# Editing a nanobody against a YolD-like protein

The target was a YolD-like protein from Bacillaceae.

Target sequence: MFEPKPVFTTKPVQSQIMPEIIKGMLDSIMDMKRVTKVDYLQTFDISISSNGKNTYINHSQEEPHFRKQLTLTNVNNTFKGTVFIIDDSKTITVMLAEEY

Starting nanobody: EVQLVESGGGLVQPGGSLRLSCAASGFTVSSYAMSWVRQAPGKGLEWIGRIDTGGNTYYNPSLQSLVTISRDNSKNTLYLQMNSLRAEDTATYYCAREAEFYRLLYYWGQGTTVTVSS

Modelled complex:
């Protein structure tokens, strides 16, 4: 799971989520891969601090259960919501949860 | 603002050839790796190939004999030459700018449709 392969974004992701956030999410998957099995579906809950300077990313997977939190500072992010990153064996897709 | 506009699609007879164009704005095409991808009706996305910043091209092995990627830096435009087209090549064709990490195809256009039919 999550071996090197093309990574696609959906149009809503392209229009709403800056590439720096997507890099942070993908980096988090690769970090998790070093310490546990990674599932085909990775979940990211994204929120923003009250002053807008920090982006909080809660990364989780269902099986095996794993959760961690990341903080990105000094990114000009306005997105809040839930993102899925899915490996269907041929490609990796970044999509908003409501698109699933 | 990064924009990519594909053009040159249409109806082509089997065995024919077609050149697709991808006009880029908001960035310089030679500064990023660029890819072509396609999606046949009812199918998933299929990667066709890429051209890197140095001009080196890389292709999906299943398509390598049928396609050639090039670019014209003076027109900020990427091209896909397709030859010996078959009915199975019917698809919407997209160009995409790769991010500098994870081969992320973040910026891509609305596509241009190619129909191969007699």
């Amino acid at each position: 799971m999550f071996e090197p392969k093309p990574v696609f974004t959906t149009k809503p992701v392209q229009s709403q989520i800056m590439p720096e956030i997507i890099k942070g999410m993908l980096d988090s998957i690769m970090d998790m891969k070093r310490v546990t099995k990674v599932d085909y579906l990775q979940t990211f809950d994204i929120s923003i601090s009250s002053n807008g300077k920090n982006t909080y990313i809660n990364h989780s997977q269902e099986e095996p259960h794993f959760r961690k939190q990341l903080t990105l500072t000094n990114v000009n992010n306005t997105f809040k919501g839930t993102v899925f990153i899915i490996d269907d064996s041929k490609t990796i897709t970044v999509m908003l949860a409501e698109e699933y | 603002e990064v924009q990519l506009v594909e053009s040159g699609g249409g109806l082509v007879q089997p065995g024919g050839s077609l050149r697709l164009s991808c006009a880029a704005s908001g960035f310089t095409v030679s500064s990023y790796a660029m890819s072509w991808v396609r999606q046949a009706p009812g199918k998933g996305l299929e990667w066709i190939g890429r051209i890197d910043t140095g001009g080196n091209t890389y292709y999906n092995p299943s398509l390598q004999s049928l396609v050639t990627i090039s670019r014209d830096n003076s027109k900020n435009t990427l091209y896909l030459q397709m030859n010996s087209l078959r009915a199975e090549d019917t698809a919407t064709y997209y160009c995409a700018r790769e991010a500098e990490f994870y081969r992320l195809l973040y910026y891509w256009g609305q596509g241009t449709t190619v129909t191969v039919s007699s």

Every structure and binding effect described here is a prediction model's informed guess, and none was measured.

## CDR2 and the target's strand

The first edit, N to D at position 56 (numbering sequentially along each chain), left the binder's predicted hold on the target about as it was. This CDR2 residue had no lasting contact with the target as either asparagine or aspartate, so the new negative charge presumably had little to act on. The starting nanobody remained the template, meaning the best design so far and the base for the next edit.

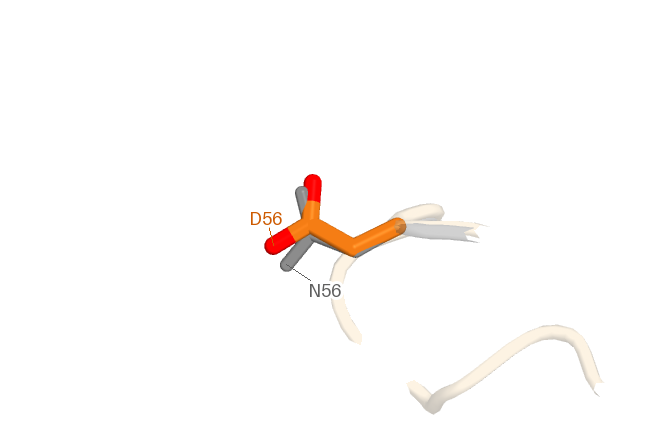
N to D at position 56, with the old side chain in gray overlaid on the new pose, the new one in orange, and no target residue (blue in close-ups) near enough to draw. Throughout, dashed lines are the polar contacts of just the one model drawn; the text follows the consensus of the predictions, so the two can differ.

Changing R to W at position 103, in CDR3, may have made the binder more potent than the template, according to the prediction. The arginine had rested against the target's P6 and paired its backbone with that of V7, in the target's strand. Tryptophan kept both interactions and also lay against the target's K5, although binder Y106 lost its packing against target I17.

An aromatic ring offers a flat surface to a proline and to the carbon stem of a lysine, and this edit also removed a positive charge near that lysine. Either could have helped. The design with W103 became the template.

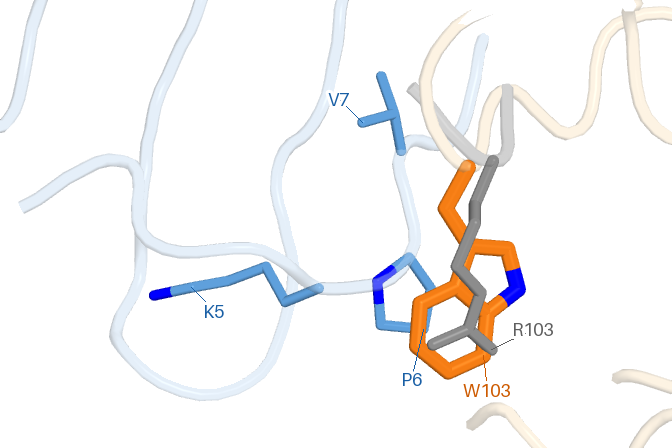
R to W at position 103, beside the target's K5, P6 and V7.

## Around the target's P19

Y to T at position 106: a far worse binder in the prediction. This CDR3 tyrosine had hydrogen-bonded to the target's backbone at Q14 and I17 while nestling among Q14, P19 and I22. Threonine kept only the contact with P19, and a new contact between binder Y107 and target Q14 did not compensate. Threonine has a hydroxyl too, but it was probably too short to reach the same partners.

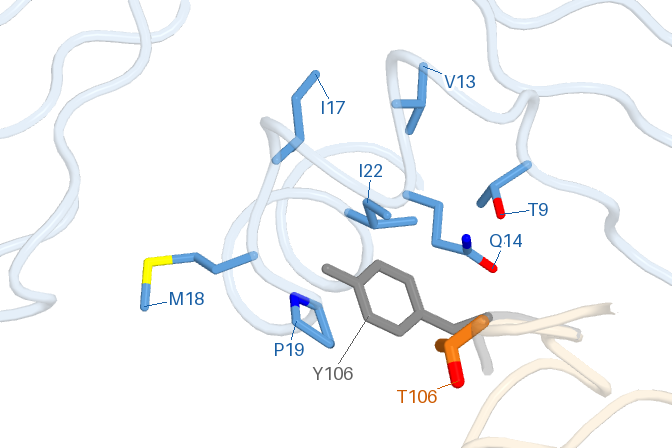
Y to T at position 106, with target residues including Q14, I17, P19 and I22.

Here's what Y to H at position 106 did to this binder: it lowered predicted affinity, though less severely than threonine had. Histidine kept the hydrogen bond to the target's I17 backbone, touched T9, V13, Q14 and P19, and hydrogen-bonded to T9. What it lacked was tyrosine's bond to the Q14 backbone and its contact with I22. The smaller ring seemed to be only a partial substitute, and the template kept Y106.

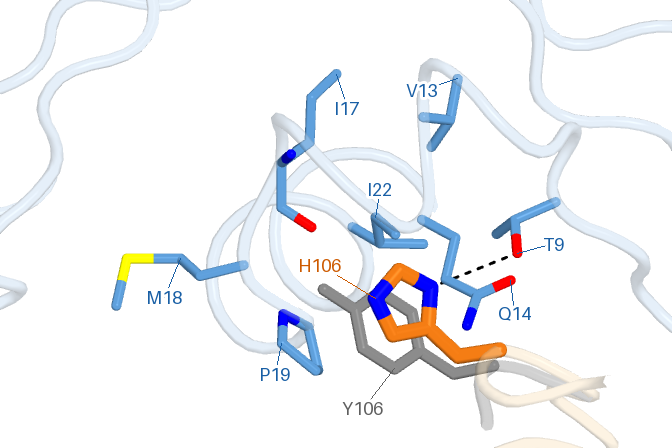
Y to H at position 106, with target residues including T9, V13, Q14, I17, P19 and I22.

Carrying F to W at position 101, the next design was predicted to be a much stronger binder than the template. The CDR3 phenylalanine had leaned on P19 and K23 in a target helix, and tryptophan covered both while extending to E20. Its larger ring system plausibly buried more of the helix surface.

Contacts shifted elsewhere as well. The binder's framework residues W47 and W108 met target F8, and binder Y106 regained its packing against target I17, while W108 gave up hydrogen bonds involving target T9 and K11. W101 joined W103 in the template.

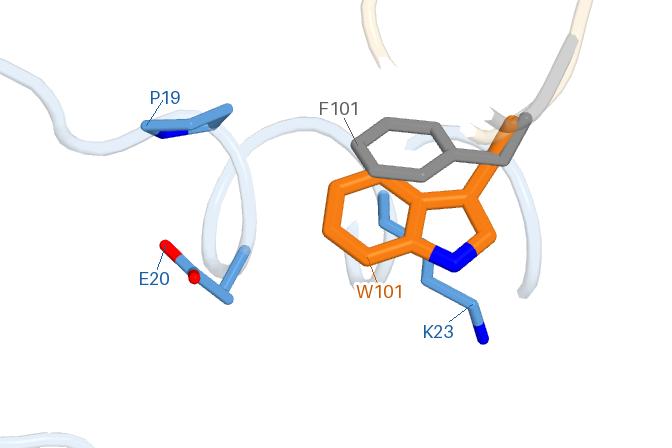
F to W at position 101, beside the target's P19, E20 and K23.

## The middle of CDR3

L to M at position 105 left the modelled grip on the target far looser than the template's. Leucine had sat against the target's F8, with its backbone hydrogen-bonded to V7 and T9 on either side. Methionine kept V7 and F8 and reached P6, but lost the bond to T9. The binder's W47 and W108 also came away from F8, and new hydrogen bonds from its Y106 and W108 did not make up the difference. Leucine's compact, branched shape may have fitted this spot better than a long, flexible chain, and the edit was dropped.

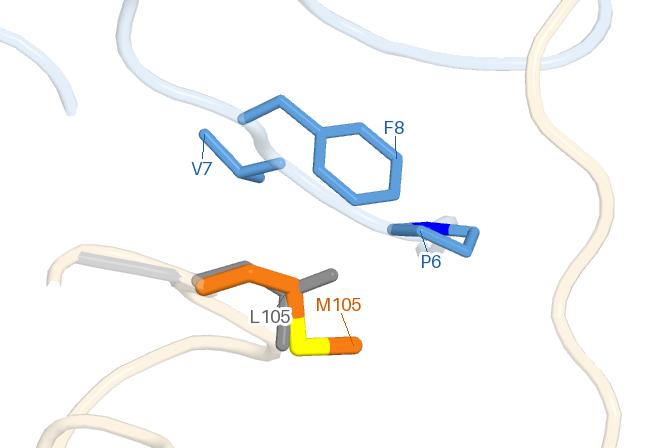
L to M at position 105, beside the target's P6, V7 and F8.

Going by the prediction, L to Y at position 104 may have rendered the binder far less potent than the template. Leucine had bridged V7 in the target's strand and I22 in its helix, both hydrophobic. The tyrosine design could not be placed on the target with confidence, so its contacts were unknown. One reasonable guess is that the space could not take a bigger ring with a polar tip. L104 stayed.

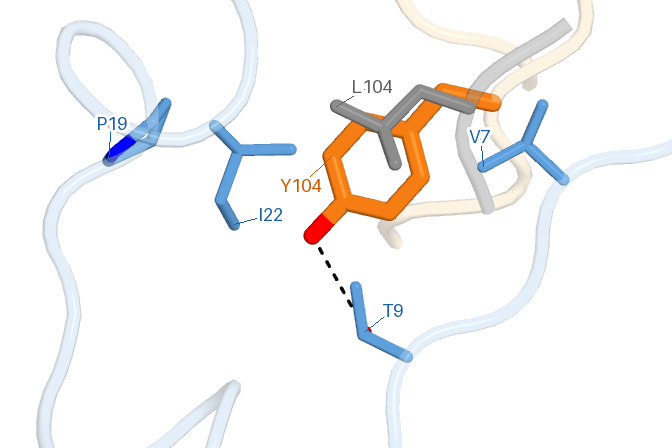
L to Y at position 104, with the target's V7, T9, P19 and I22.

Y to F at position 102: a much worse predicted binder. Tyrosine had lain along the target's helical residues L26, D27 and M30, hydrogen-bonding to both the side chain and the backbone of D27. Phenylalanine touched the same residues, plus K23, but made neither bond. Binder W108 also shifted from target F8 and Q14 toward T9 and K11. Since the edit removed only a hydroxyl, the lost bonds to D27 were the likeliest cause. The template was unchanged.

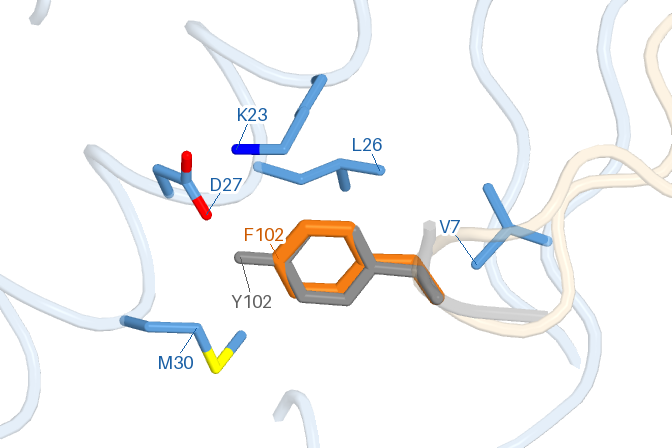
Y to F at position 102, with the target's V7, K23, L26, D27 and M30.

## The start of CDR3

Here's what E to G at position 100 did: it raised the computed affinity. Neither glutamate nor glycine touched the target consistently, so the contacts did not explain the gain. Glycine permits backbone angles that other residues resist and might have eased the loop into place, or losing the charge might have helped. The template now carried G100, W101 and W103.

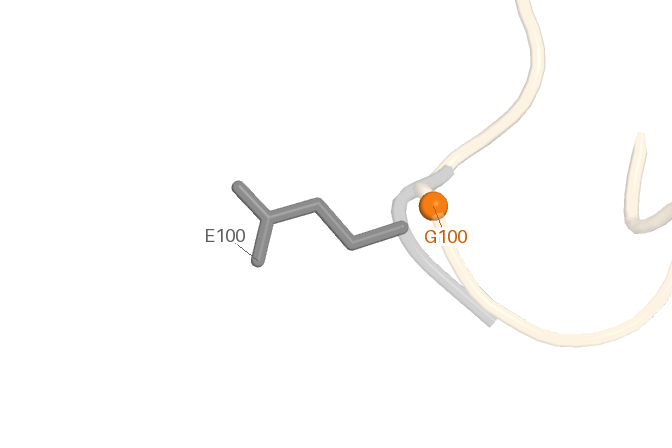
E to G at position 100, with no target residue close enough to draw.

With A to V at position 99, the design was expected to bind more weakly than the template. Alanine had only grazed the target's P19, whereas valine pressed against it. Meanwhile binder W47 and W108 lost target F8, and binder L105 lost its backbone bond to target T9, although other contacts formed at T9 and T10. The extra bulk may have nudged the binder out of its better seating along the strand. A99 was retained.

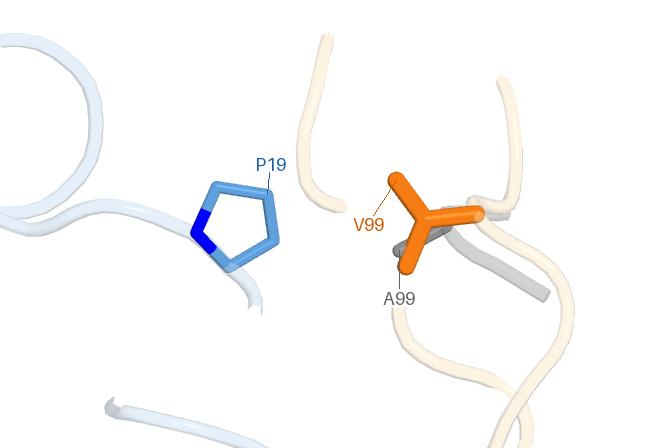
A to V at position 99, beside the target's P19.

## The strand and the neighboring helix

W to F at position 103 left the predicted hold about the same as the template's. Phenylalanine reproduced tryptophan's contacts with the target's K5 and P6, along with the backbone pairing to V7. This suggested that the earlier gain over arginine came from having an uncharged aromatic ring here, with ring size mattering little. The template kept W103.

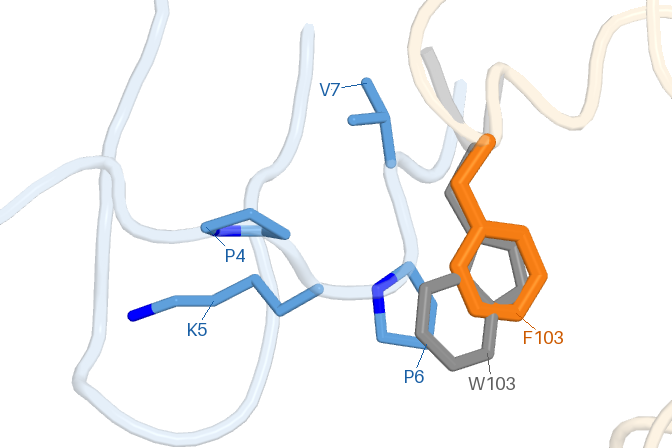
W to F at position 103, with the target's P4, K5, P6 and V7.

L to M at position 105 came up again, now on the template containing G100, and was predicted to render the binder far less potent. As before, methionine added a contact with the target's P6 and lost leucine's backbone bond to T9, while binder W47 left target F8. This time binder W108 traded target Q14 for K11. Glycine at 100 had apparently made this position no more forgiving, and the edit was set aside.

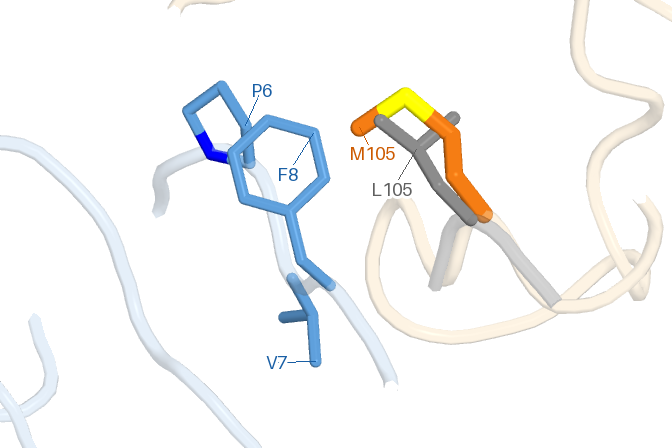
L to M at position 105 in the G100 template, beside the target's P6, V7 and F8.

W to Y at position 101: no real change in predicted binding. Tyrosine kept the contacts with the target's P19 and K23. Where tryptophan had rested on E20, it instead hydrogen-bonded to the backbone of P19 and E20, so polar contacts seemed to stand in for the lost surface. Both residues engaged E20 in some way, which the original phenylalanine had not. W101 stayed in the template.

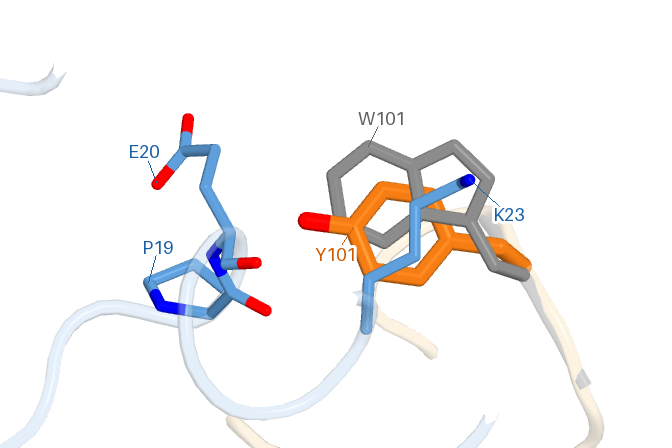
W to Y at position 101, beside the target's P19, E20 and K23.

Carrying L to F at position 105, the binder was modelled as far weaker than the template. Like methionine, phenylalanine touched the target's P6 and F8 and held the V7 pairing, but lost the backbone bond to T9. Binder W47 lost target P6 and F8, and binder W108 also lost F8. The ring may have crowded the framework away from the strand, and it was not kept.

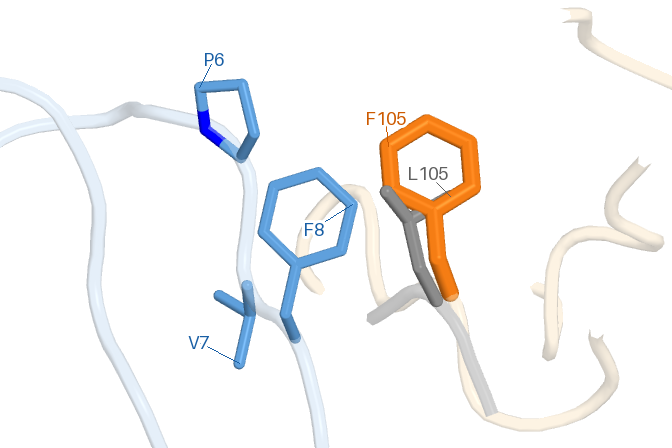
L to F at position 105, beside the target's P6, V7 and F8.

L to S at position 105 also gave a design expected to bind far more weakly than the template. Serine still touched the target's F8 and paired with V7, but its backbone did not bond to T9. Binder W108 lost target F8 while gaining contacts at T9, and binder W101 lost target E20. With longer, bulkier and smaller side chains all faring badly, leucine's particular size and shape appeared to matter. L105 remained.

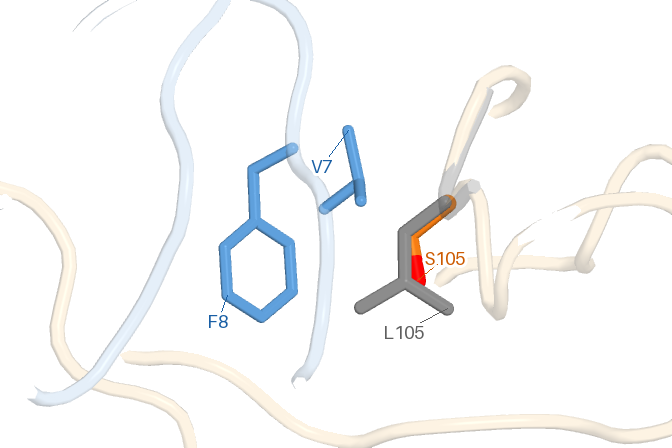
L to S at position 105, beside the target's V7 and F8.

## The target's helical surface

Y to W at position 102 left the computed hold much looser than the template's. Tryptophan still touched the target's L26 and M30 and even hydrogen-bonded to D27. However, it lost tyrosine's packing against D27 and the bond to that residue's backbone. A ring with a hydrogen-bond donor was apparently not enough unless it had tyrosine's geometry, and the edit was discarded.

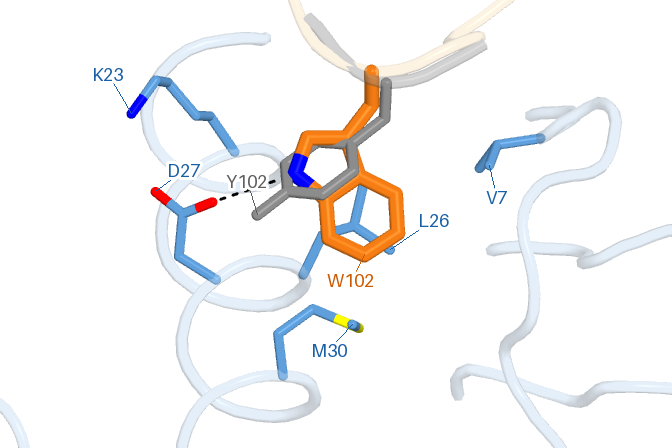
Y to W at position 102, with the target's V7, K23, L26, D27 and M30.

Y to F at position 102, repeated on the template containing G100, may have made the binder far less potent, as judged by the prediction. The ring again stayed against the target's L26, D27 and M30 without tyrosine's hydrogen bonds. Contacts along the strand shifted too, with binder L105 losing its bond to target T9 and binder W108 leaving target F8. The repeat strengthened the case for the hydroxyl, and Y102 stayed.

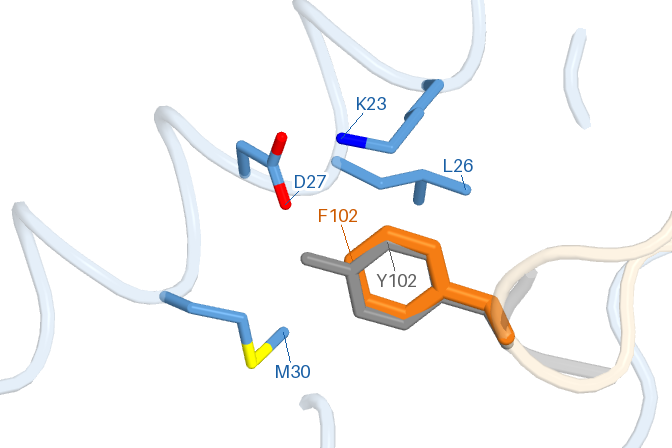
Y to F at position 102 in the G100 template, with the target's K23, L26, D27 and M30.

Y to V at position 106: a far worse binder, as modelled. In this template, tyrosine had touched the target's Q14, I17, M18, P19 and I22 and bonded to the backbone of Q14 and I17. Valine made no lasting contact at all. The binder's W47, W101 and L105 also lost interactions with target F8, E20 and T9, respectively, which suggested that Y106 helped seat the wider interface. The template kept its tyrosine.

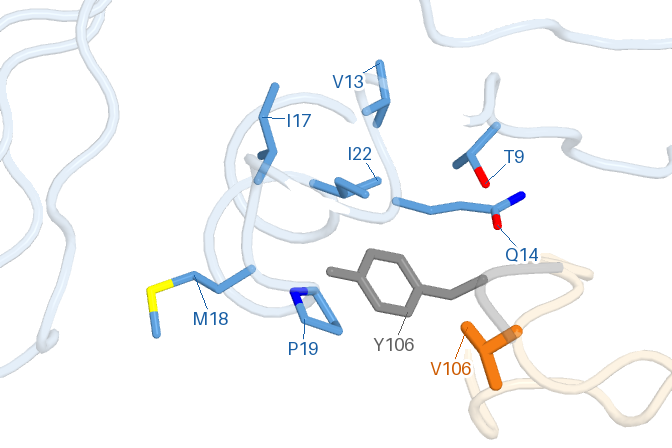
Y to V at position 106, with target residues including Q14, I17, M18, P19 and I22.

Here's what Y to V at position 102 did to this binder: it sharply lowered predicted affinity. Valine kept none of tyrosine's contacts with the target's L26, D27 and M30, presumably because it was too short to reach the helix. The binder's W47, W101 and L105 suffered the same losses as in the previous design, and new contacts from its A99, Y106 and W108 did not offset the damage. The edit was not carried forward.

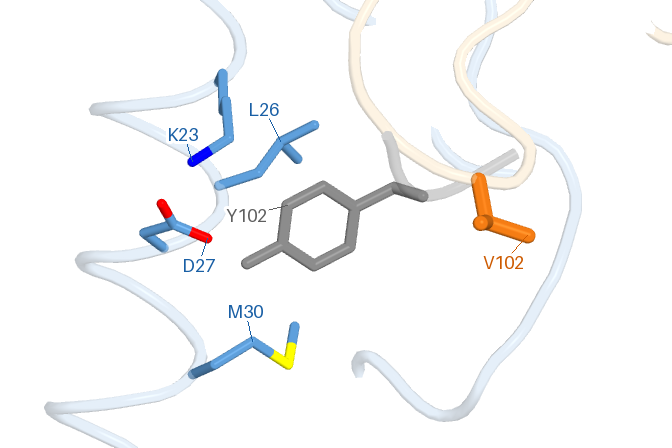
Y to V at position 102, with the target's K23, L26, D27 and M30.

## The whole interface

The best design carried three CDR3 edits: E to G at position 100, F to W at position 101 and R to W at position 103. It was predicted to bind far better than the starting nanobody, and its interface was modelled with confidence.

Final nanobody: EVQLVESGGGLVQPGGSLRLSCAASGFTVSSYAMSWVRQAPGKGLEWIGRIDTGGNTYYNPSLQSLVTISRDNSKNTLYLQMNSLRAEDTATYYCAREAGWYWLLYYWGQGTTVTVSS

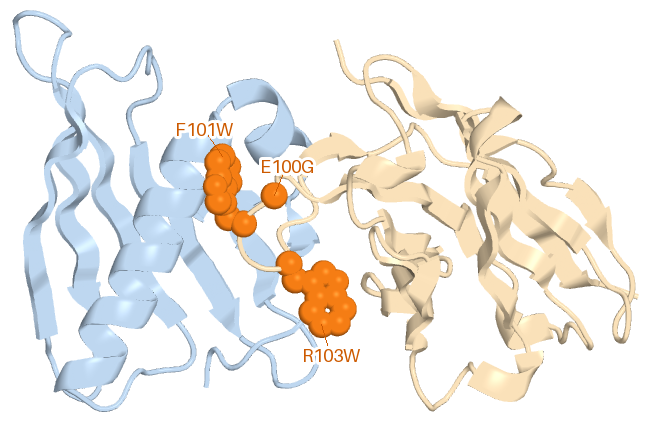
The final complex, with the target in pale blue, the binder in pale orange and the side chains that differ from the start as orange spheres.

The predictions favored a CDR3 that paired its backbone with the target's strand while setting aromatic side chains against the helical surface. Along the strand, they favored an aromatic residue at binder position 103, either W or F, over target K5 and P6. Leucine was preferred at 104, between target V7 and I22, and at 105, where it joined the binder's framework residues V37, L45, W47 and W108 around target F8.

On the helical side, the predictions favored W or Y at binder position 101, against target P19, E20 and K23. They favored tyrosine at 102 and 106 over every replacement tried, probably because it combined a broad ring with a hydroxyl able to reach target D27 from 102 and the target's Q14 and I17 backbone from 106. At the start of the loop, the small residues A99 and G100 did best.

The edits to avoid, by these predictions, were replacing either of those tyrosines, exchanging leucine 105 for a longer, bulkier or smaller side chain, and adding bulk at 99 or 104.